The starting design was a 116-residue nanobody that had no settled way of sitting on its target, an anti-sigma-factor antagonist from Burkholderiales. Nothing was measured: the structures and all effects on binding were computed.

The target sequence: MAVTVERDSSGLCRIHVIGEMTIYTALELKGELLTPMAQGDAIEINLAAVSEIDAAGLQLLVLAKTEAQAQNKTLSLTDHSPAVLNMLELCDLEGFFGDTVLIHATE

The starting nanobody: EVQLQASGGGLVQAGGSLRLSCAASRSISSDLFSGWYRQAPGKQRELVASILNSGTTIYPDSVKGRFAISRDNAENTVYLQMNSLKPEDTAVYYCNTVDSDFNDFWGQGTQVTVSS

Predicted structure:
């Protein structure tokens, strides 16, 4: 599991999550996500390289969105991997994050 | 910390129903999620139901439509209603809860045995 952080001059914070978002990695991920969020006005979490996600990983994304909203910041999820798409669809949570999610299983 | 007490298991005939209870020693209303897992002899532990702090529920296909997880915050208790039980559901059932710091707490198992 790895996290990379990029910031641009407009204040956008891009966070790339690589690997597993599971109960085994969630505590480290919480720190890796919430720390850079404190310094930006807009947050983008790129999920293209997420290989596995469970309920702990999902709740971490919910926590991040909730924290951003509480601080009047925007947070979006981008480039959802197949694992992430499946979990969001299973939980009927696509609307909660406010992102446009394409359901590839329907073509 | 938290102590979880799982109960409600037993012997039941195929097609029958059981309701498992998981009583927590503290409030679990702010925990991130709680769930039920099962483990049959010689197999890995597998998820059977999870309930998120939002109330959203998660089920694998093997139990979807037959099992229902619920939470009673006033009683600090998570329930698993198991209907249309099959011999394949025979296992030790464990509950867990995960707090806001992602600490994972497990109850002792309760045996469910489904006879044909």
């Amino acid at each position: 599991m790895a996290v990379t952080v990029e910031r641009d001059s407009s204040g956008l914070c891009r966070i790339h999550v690589i690997g597993e978002m599971t109960i085994y990695t969630a505590l480290e991920l919480k720190g890796e996500l919430l720390t850079p969020m404190a310094q930006g006005d807009a947050i983008e979490i790129n999920l293209a390289a997420v290989s596995e996600i469970d309920a702990a990983g999902l709740q971490l994304l919910v926590l991040a969105k909730t924290e951003a909203q509480a601080q009047n910041k925007t947070l979006s999820l981008t480039d959802h991997s197949p694992a992430v798409l499946n979990m969001l669809e299973l939980c009927d949570l696509e609307g909660f994050f406010g992102d446009t999610v394409l359901i590839h299983a329907t073509e | 910390e938290v102590q979880l007490q799982a109960s409600g298991g037993g012997l039941v005939q195929a097609g029958g129903s059981l309701r498992l209870s998981c009583a927590a020693s503290r409030s679990i209303s702010s925990d991130l999620f709680s769930g039920w897992y099962r483990q049959a002899p010689g197999k890995q532990r597998e998820l059977v139901a999870s309930i998120l702090n939002s109330g959203t529920t998660i089920y694998p296909d093997s139990v979807k439509g037959r099992f229902a997880i619920s939470r009673d915050n006033a009683e600090n208790t998570v329930y698993l209603q198991m209907n249309s039980l099959k011999p394949e559901d025979t296992a030790v059932y464990y509950c867990n809860t995960v707090d806001s710091d992602f600490n994972d707490f497990w109850g002792q198992g309760t045996q469910v045995t489904v006879s044909s």

Residues are numbered sequentially along each chain, not by an antibody scheme. Each round made one replacement in the running best, initially the starting nanobody.

In round 1, Ile58Pro in CDR2 left the nanobody a weaker predicted binder. Proline removes a backbone NH and restricts the chain, which may have strained this stretch, but neither version had a pose reliable enough to show it.

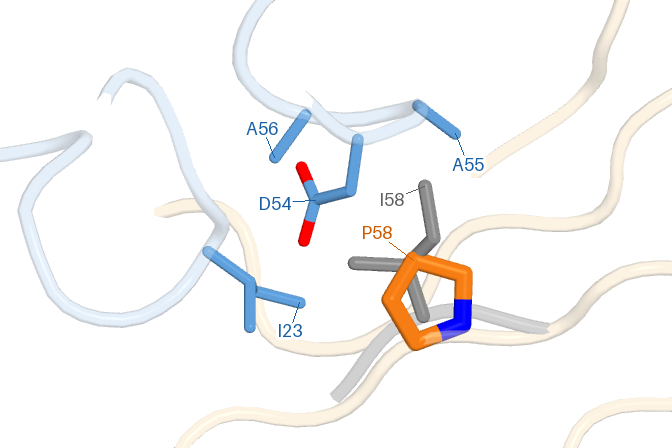
Ile58Pro near target Ile23, Asp54, Ala55 and Ala56, with the old binder laid onto the new pose, the old side chain gray, the new one orange and target residues blue. Only one of the repeated predictions is pictured each time, with dashes for its possible hydrogen bonds; the text follows the consensus of the predictions, so the two can differ.

Against the running best, the Ser100Phe variant of round 2 lost on predicted affinity. A small hydroxyl side chain in CDR3 became a large aromatic one, and no dependable site for the ring emerged on the target.

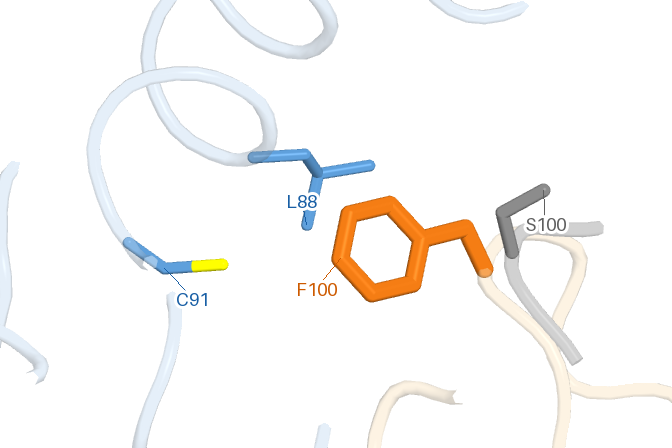
Ser100Phe with target Leu88 and Cys91, the old binder overlaid on the new pose.

Round 3 tried Phe102Tyr, which was predicted to bind worse than the running best. The added hydroxyl would be costly to bury without a partner, though with the docking uncertain, burial of this CDR3 ring was only a guess.

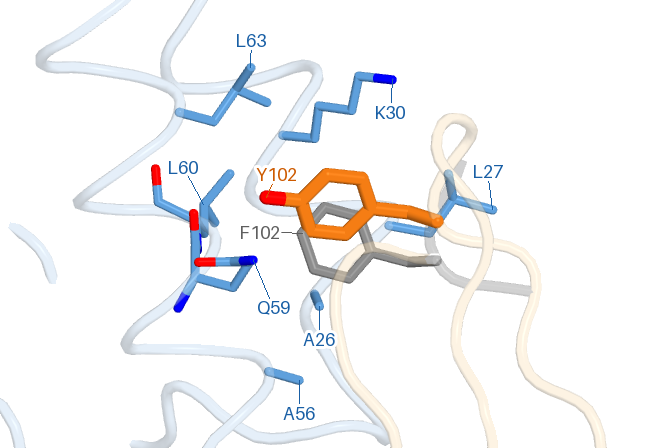
Phe102Tyr among target residues including Ala26, Leu27, Ala56 and Leu60.

Ile58Phe, in round 4, diminished the computed affinity. This CDR2 position stayed hydrophobic but traded a branched chain for a bigger, flat ring, and the complex remained ill defined.

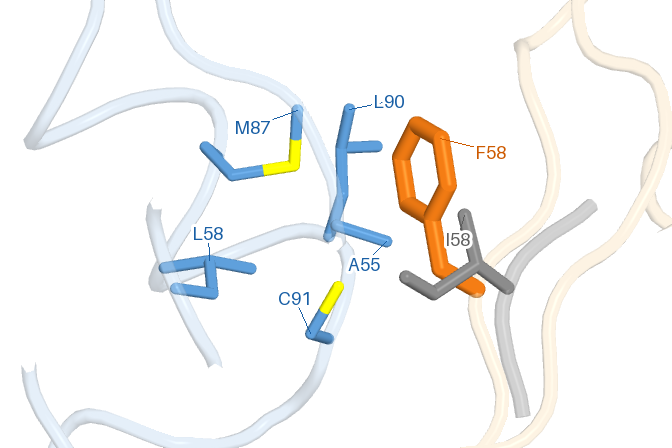
Ile58Phe with target Ala55, Leu58, Met87, Leu90 and Cys91.

With Asn53Ser in round 5, the binder was expected to bind less tightly. Serine is shorter and offers fewer hydrogen-bonding options than the CDR2 amide it replaced, but no target partner could be assigned to either.

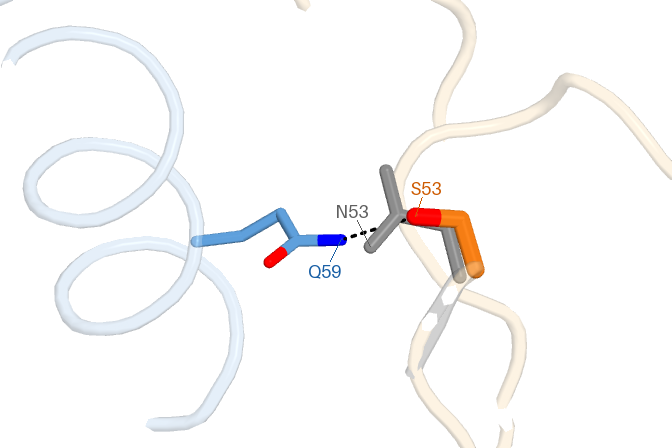
Asn53Ser beside target Gln59.

In round 6, Val98Tyr made for a weaker binder in the prediction. A compact side chain near the start of CDR3 became a bulky phenol, perhaps too large for the spot, and the nanobody still lacked a clear placement.

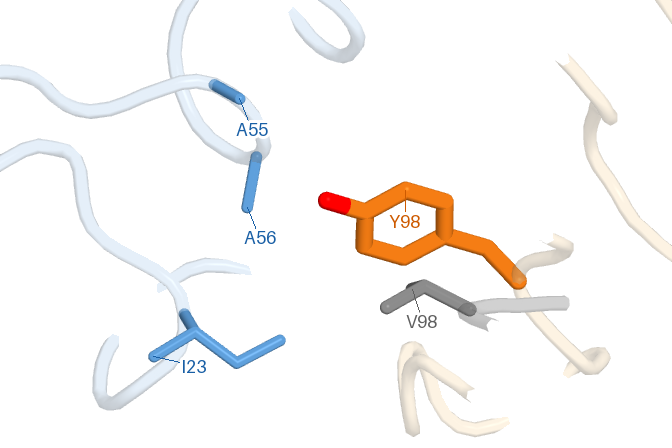
Val98Tyr with target Ile23, Ala55 and Ala56.

The Asn53Thr variant of round 7 lost to the running best on modelled affinity. Like serine, threonine put a hydroxyl in place of the amide, suggesting that polarity alone was not enough. There were no trustworthy contacts to check this against.

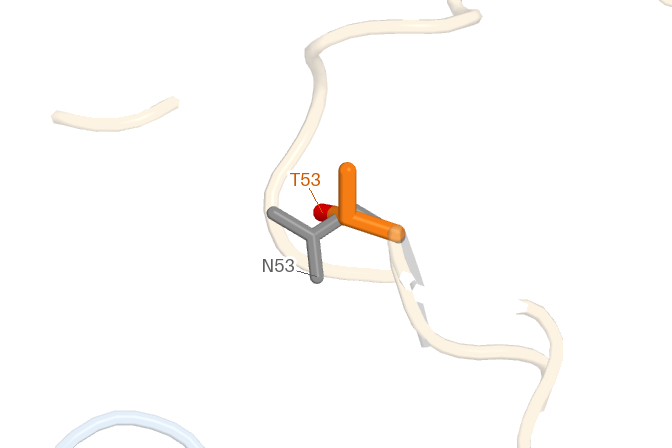
Asn53Thr, the old binder laid onto the new pose, with no target residue close enough to draw.

Relative to the running best, Asp101Arg in round 8 was predicted to bind worse. It reversed a charge in CDR3 and lengthened the side chain, and the uncertain geometry gave no clue as to which mattered.

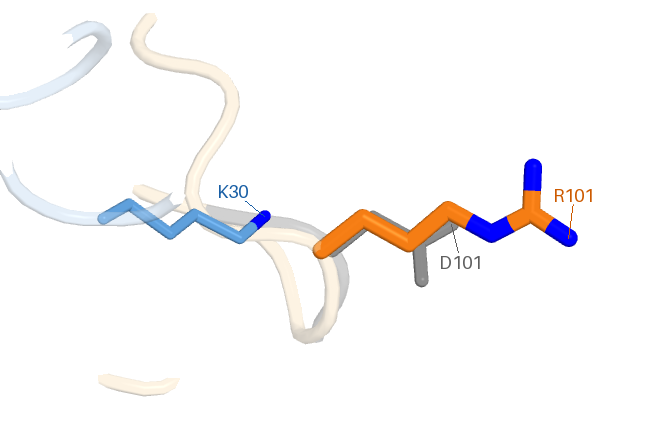
Asp101Arg with target Lys30, the old binder superposed on the new pose.

For Leu52Thr in round 9, predicted affinity fell. CDR2 gave up nonpolar surface for a smaller, polar, β-branched residue, without arriving at a definite binding mode.

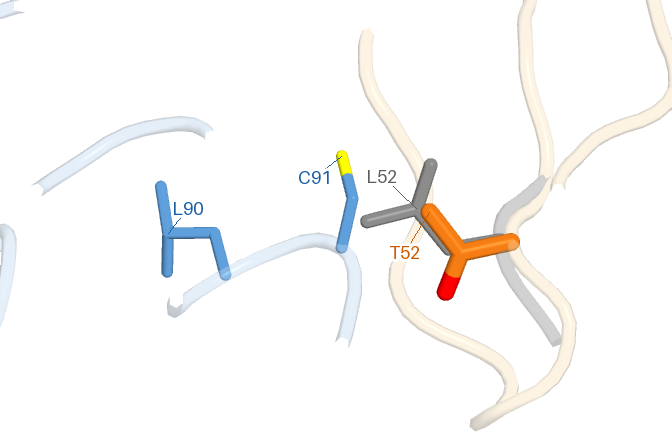
Leu52Thr with target Leu90 and Cys91, the old binder overlaid on the new pose.

With Ser50Met in round 10, looser binding was expected. Methionine added a long, flexible, nonpolar chain at the base of CDR2, but whether it reached the target could not be said with confidence.

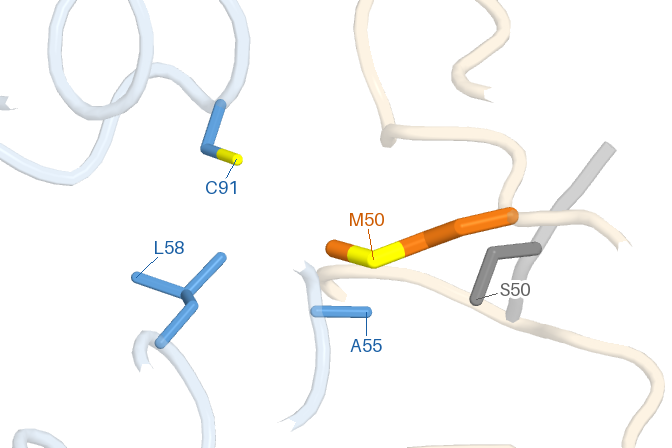
Ser50Met with target Ala55, Leu58 and Cys91.

Leu52Ile, in round 11, left a weaker predicted binder. Size and hydrophobicity hardly changed while the branch point moved toward the backbone, so shape may have mattered. The interface was too uncertain to confirm that.

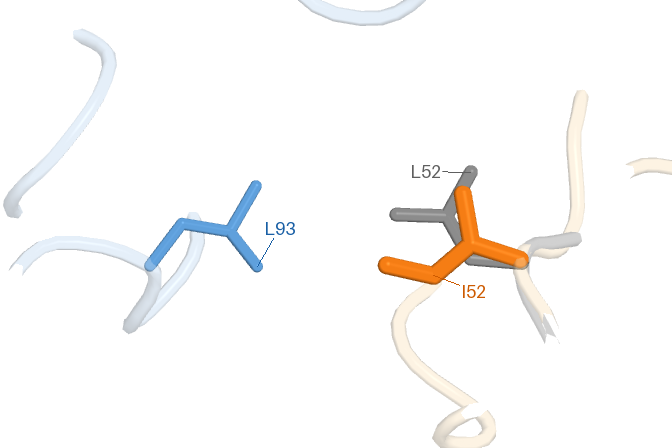
Leu52Ile with target Leu93, the old binder laid onto the new pose.

Against the running best, round 12's Ile58Val lost on computed affinity. Trimming one carbon did nothing to settle the pose. Proline, phenylalanine and valine had now all fallen short, suggesting a preference for isoleucine's particular size and shape.

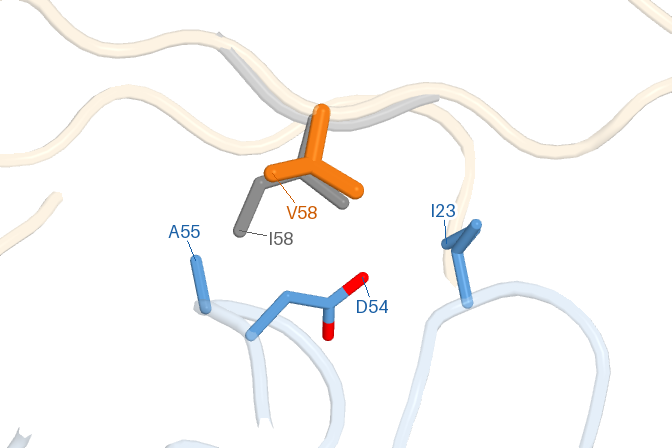
Ile58Val with target Ile23, Asp54 and Ala55, the old binder superposed on the new pose.

Asn53Gln, in round 13, was predicted to bind worse than the running best. The amide survived but sat one methylene farther out. Taken with serine and threonine, this hinted that both reach and chemistry counted, although the contacts remained unresolved.

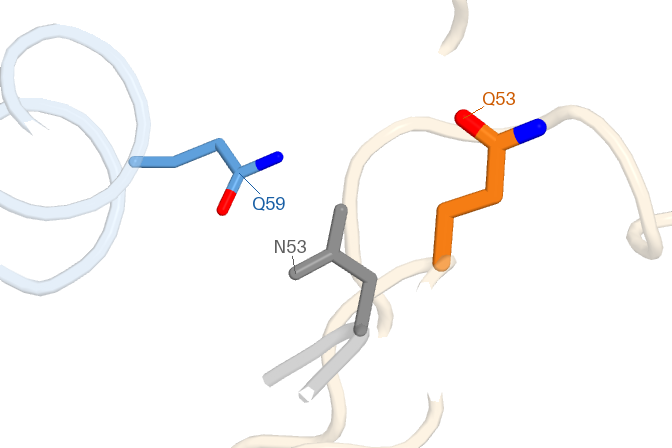
Asn53Gln beside target Gln59.

In round 14, Asp101Gln lowered the modelled affinity. Like arginine, glutamine removed the negative charge and added length, so a short carboxylate may have suited CDR3. No reliable contact explained the preference.

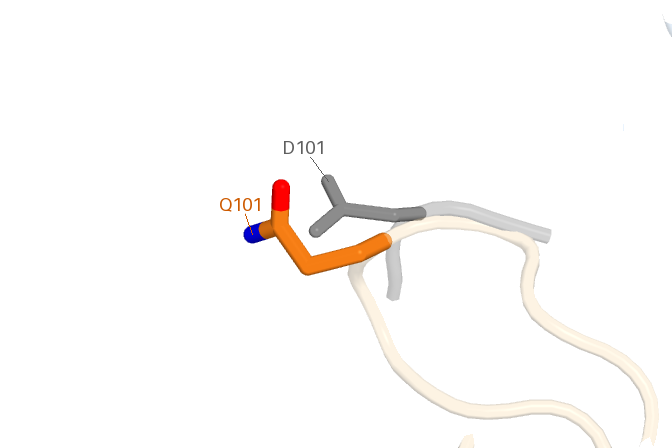
Asp101Gln, the old binder overlaid on the new pose, with no target residue near enough to show.

With Leu52Glu in round 15, the nanobody was expected to bind less tightly. A charge replaced a hydrocarbon, and the docking stayed ambiguous. Alongside threonine and isoleucine, the result suggested that this position favored both leucine's nonpolar character and its shape.

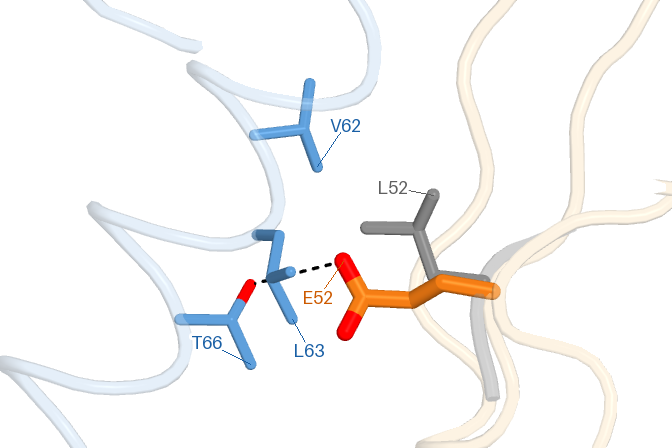
Leu52Glu with target Val62, Leu63 and Thr66, the old binder laid onto the new pose.

Ser50Gly, in round 16, gave a weaker binder by computation. Removing the side chain may have loosened the base of CDR2, and since methionine had also lost, serine may have been about the size that fitted. Again no clear pose emerged, and the starting design remained the running best.

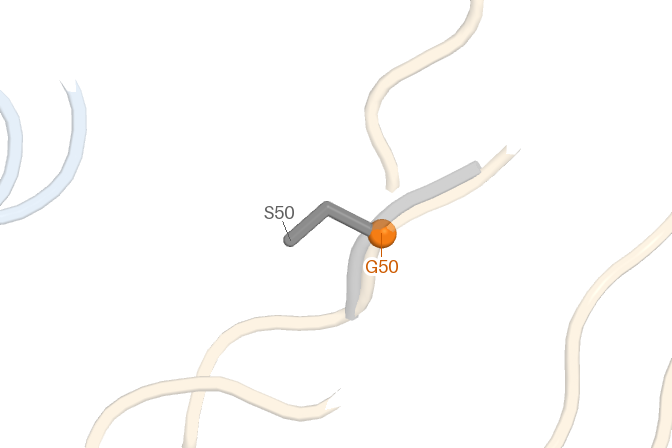
Ser50Gly, the old binder superposed on the new pose, with no target residue in drawing range.

Against the running best, the Phe33Tyr variant of round 17 won on predicted affinity by a wide margin. With phenylalanine at this CDR1 position the nanobody had no credible placement; with tyrosine it had one, the ring resting against target Ala55 and Ala56. Alanines on a helix leave a low, nonpolar surface that an aromatic ring can approach closely. The only addition was a hydroxyl, which may have favored one orientation of the ring, but no hydrogen bond to the target was identified for it, so the contacts did not fully explain the gain. Tyr33 was carried forward.

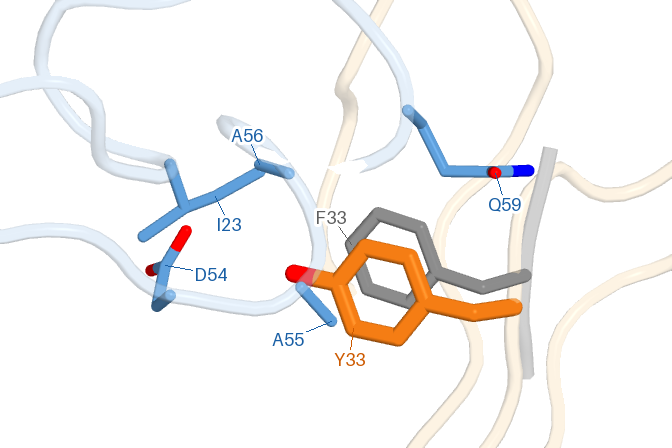
Phe33Tyr with target Ile23, Asp54, Ala55, Ala56 and Gln59.

Relative to this new running best, Tyr33Met in round 18 was predicted to bind far worse. The defined pose disappeared, and with it the packing against target Ala55 and Ala56. Methionine and phenylalanine are both hydrophobic and neither gave a settled complex, so the position apparently needed something the phenol supplied. Tyr33 stayed.

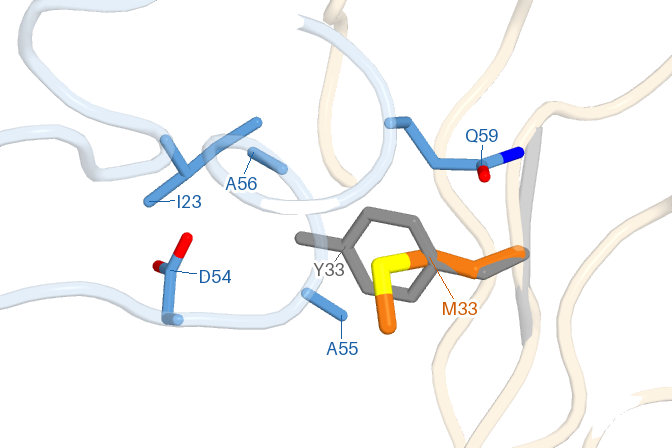
Tyr33Met with target Ile23, Asp54, Ala55, Ala56 and Gln59, the variant laid onto the earlier design's pose.

With Asp104Glu in round 19, the binder was expected to bind more tightly. This CDR3 residue lay against target Ile23 both before and after, and its charge was unchanged. The extra methylene may have fitted the isoleucine better while holding the carboxylate farther from nonpolar surface, though no new partner appeared to account for the gain. Glu104 was kept.

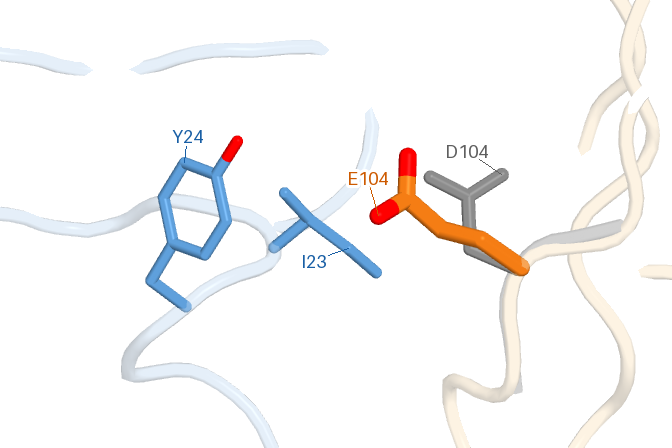
Asp104Glu with target Ile23 and Tyr24, the old binder overlaid on the new pose.

The best design overall was Phe33Tyr/Asp104Glu, predicted to bind far better than the start, with an interface modelled at moderate confidence.

Its sequence: EVQLQASGGGLVQAGGSLRLSCAASRSISSDLYSGWYRQAPGKQRELVASILNSGTTIYPDSVKGRFAISRDNAENTVYLQMNSLKPEDTAVYYCNTVDSDFNEFWGQGTQVTVSS

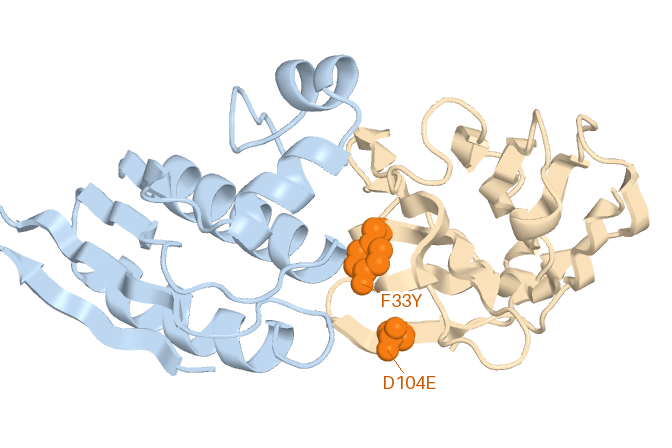
The whole final complex, with the target pale blue, the binder pale orange and the Phe33Tyr/Asp104Glu side chains as orange spheres.

What the predictions favored against this target was close cover of a largely nonpolar, mostly helical surface, with hydrogen bonds at target Gln59. In CDR1, that meant a tyrosine at position 33 over target Ala55 and Ala56. In CDR3, the nonpolar ring of Phe102 spanned target Ile23, Ala26, Leu27 and Ala56, while compact Val98 and Glu104, preferred to the shorter aspartate, both met target Ile23. In CDR2, branched, aliphatic Ile58 sat against target Ala55, Met87 and Cys91. Target Gln59 was flanked by the binder's Leu32 and Leu52, and hydrogen-bonded to the Leu32 backbone and to Asn53.

The predictions argued most strongly against phenylalanine or methionine at binder position 33. They also disfavored reshaping Leu52, Asn53 or Ile58, adding aromatic bulk at 98 or 100, adding a hydroxyl to Phe102, and the replacements tried for Ser50 and Asp101. Those cautions are softer, because they arose before the nanobody had a defined pose and were never retested alongside Tyr33.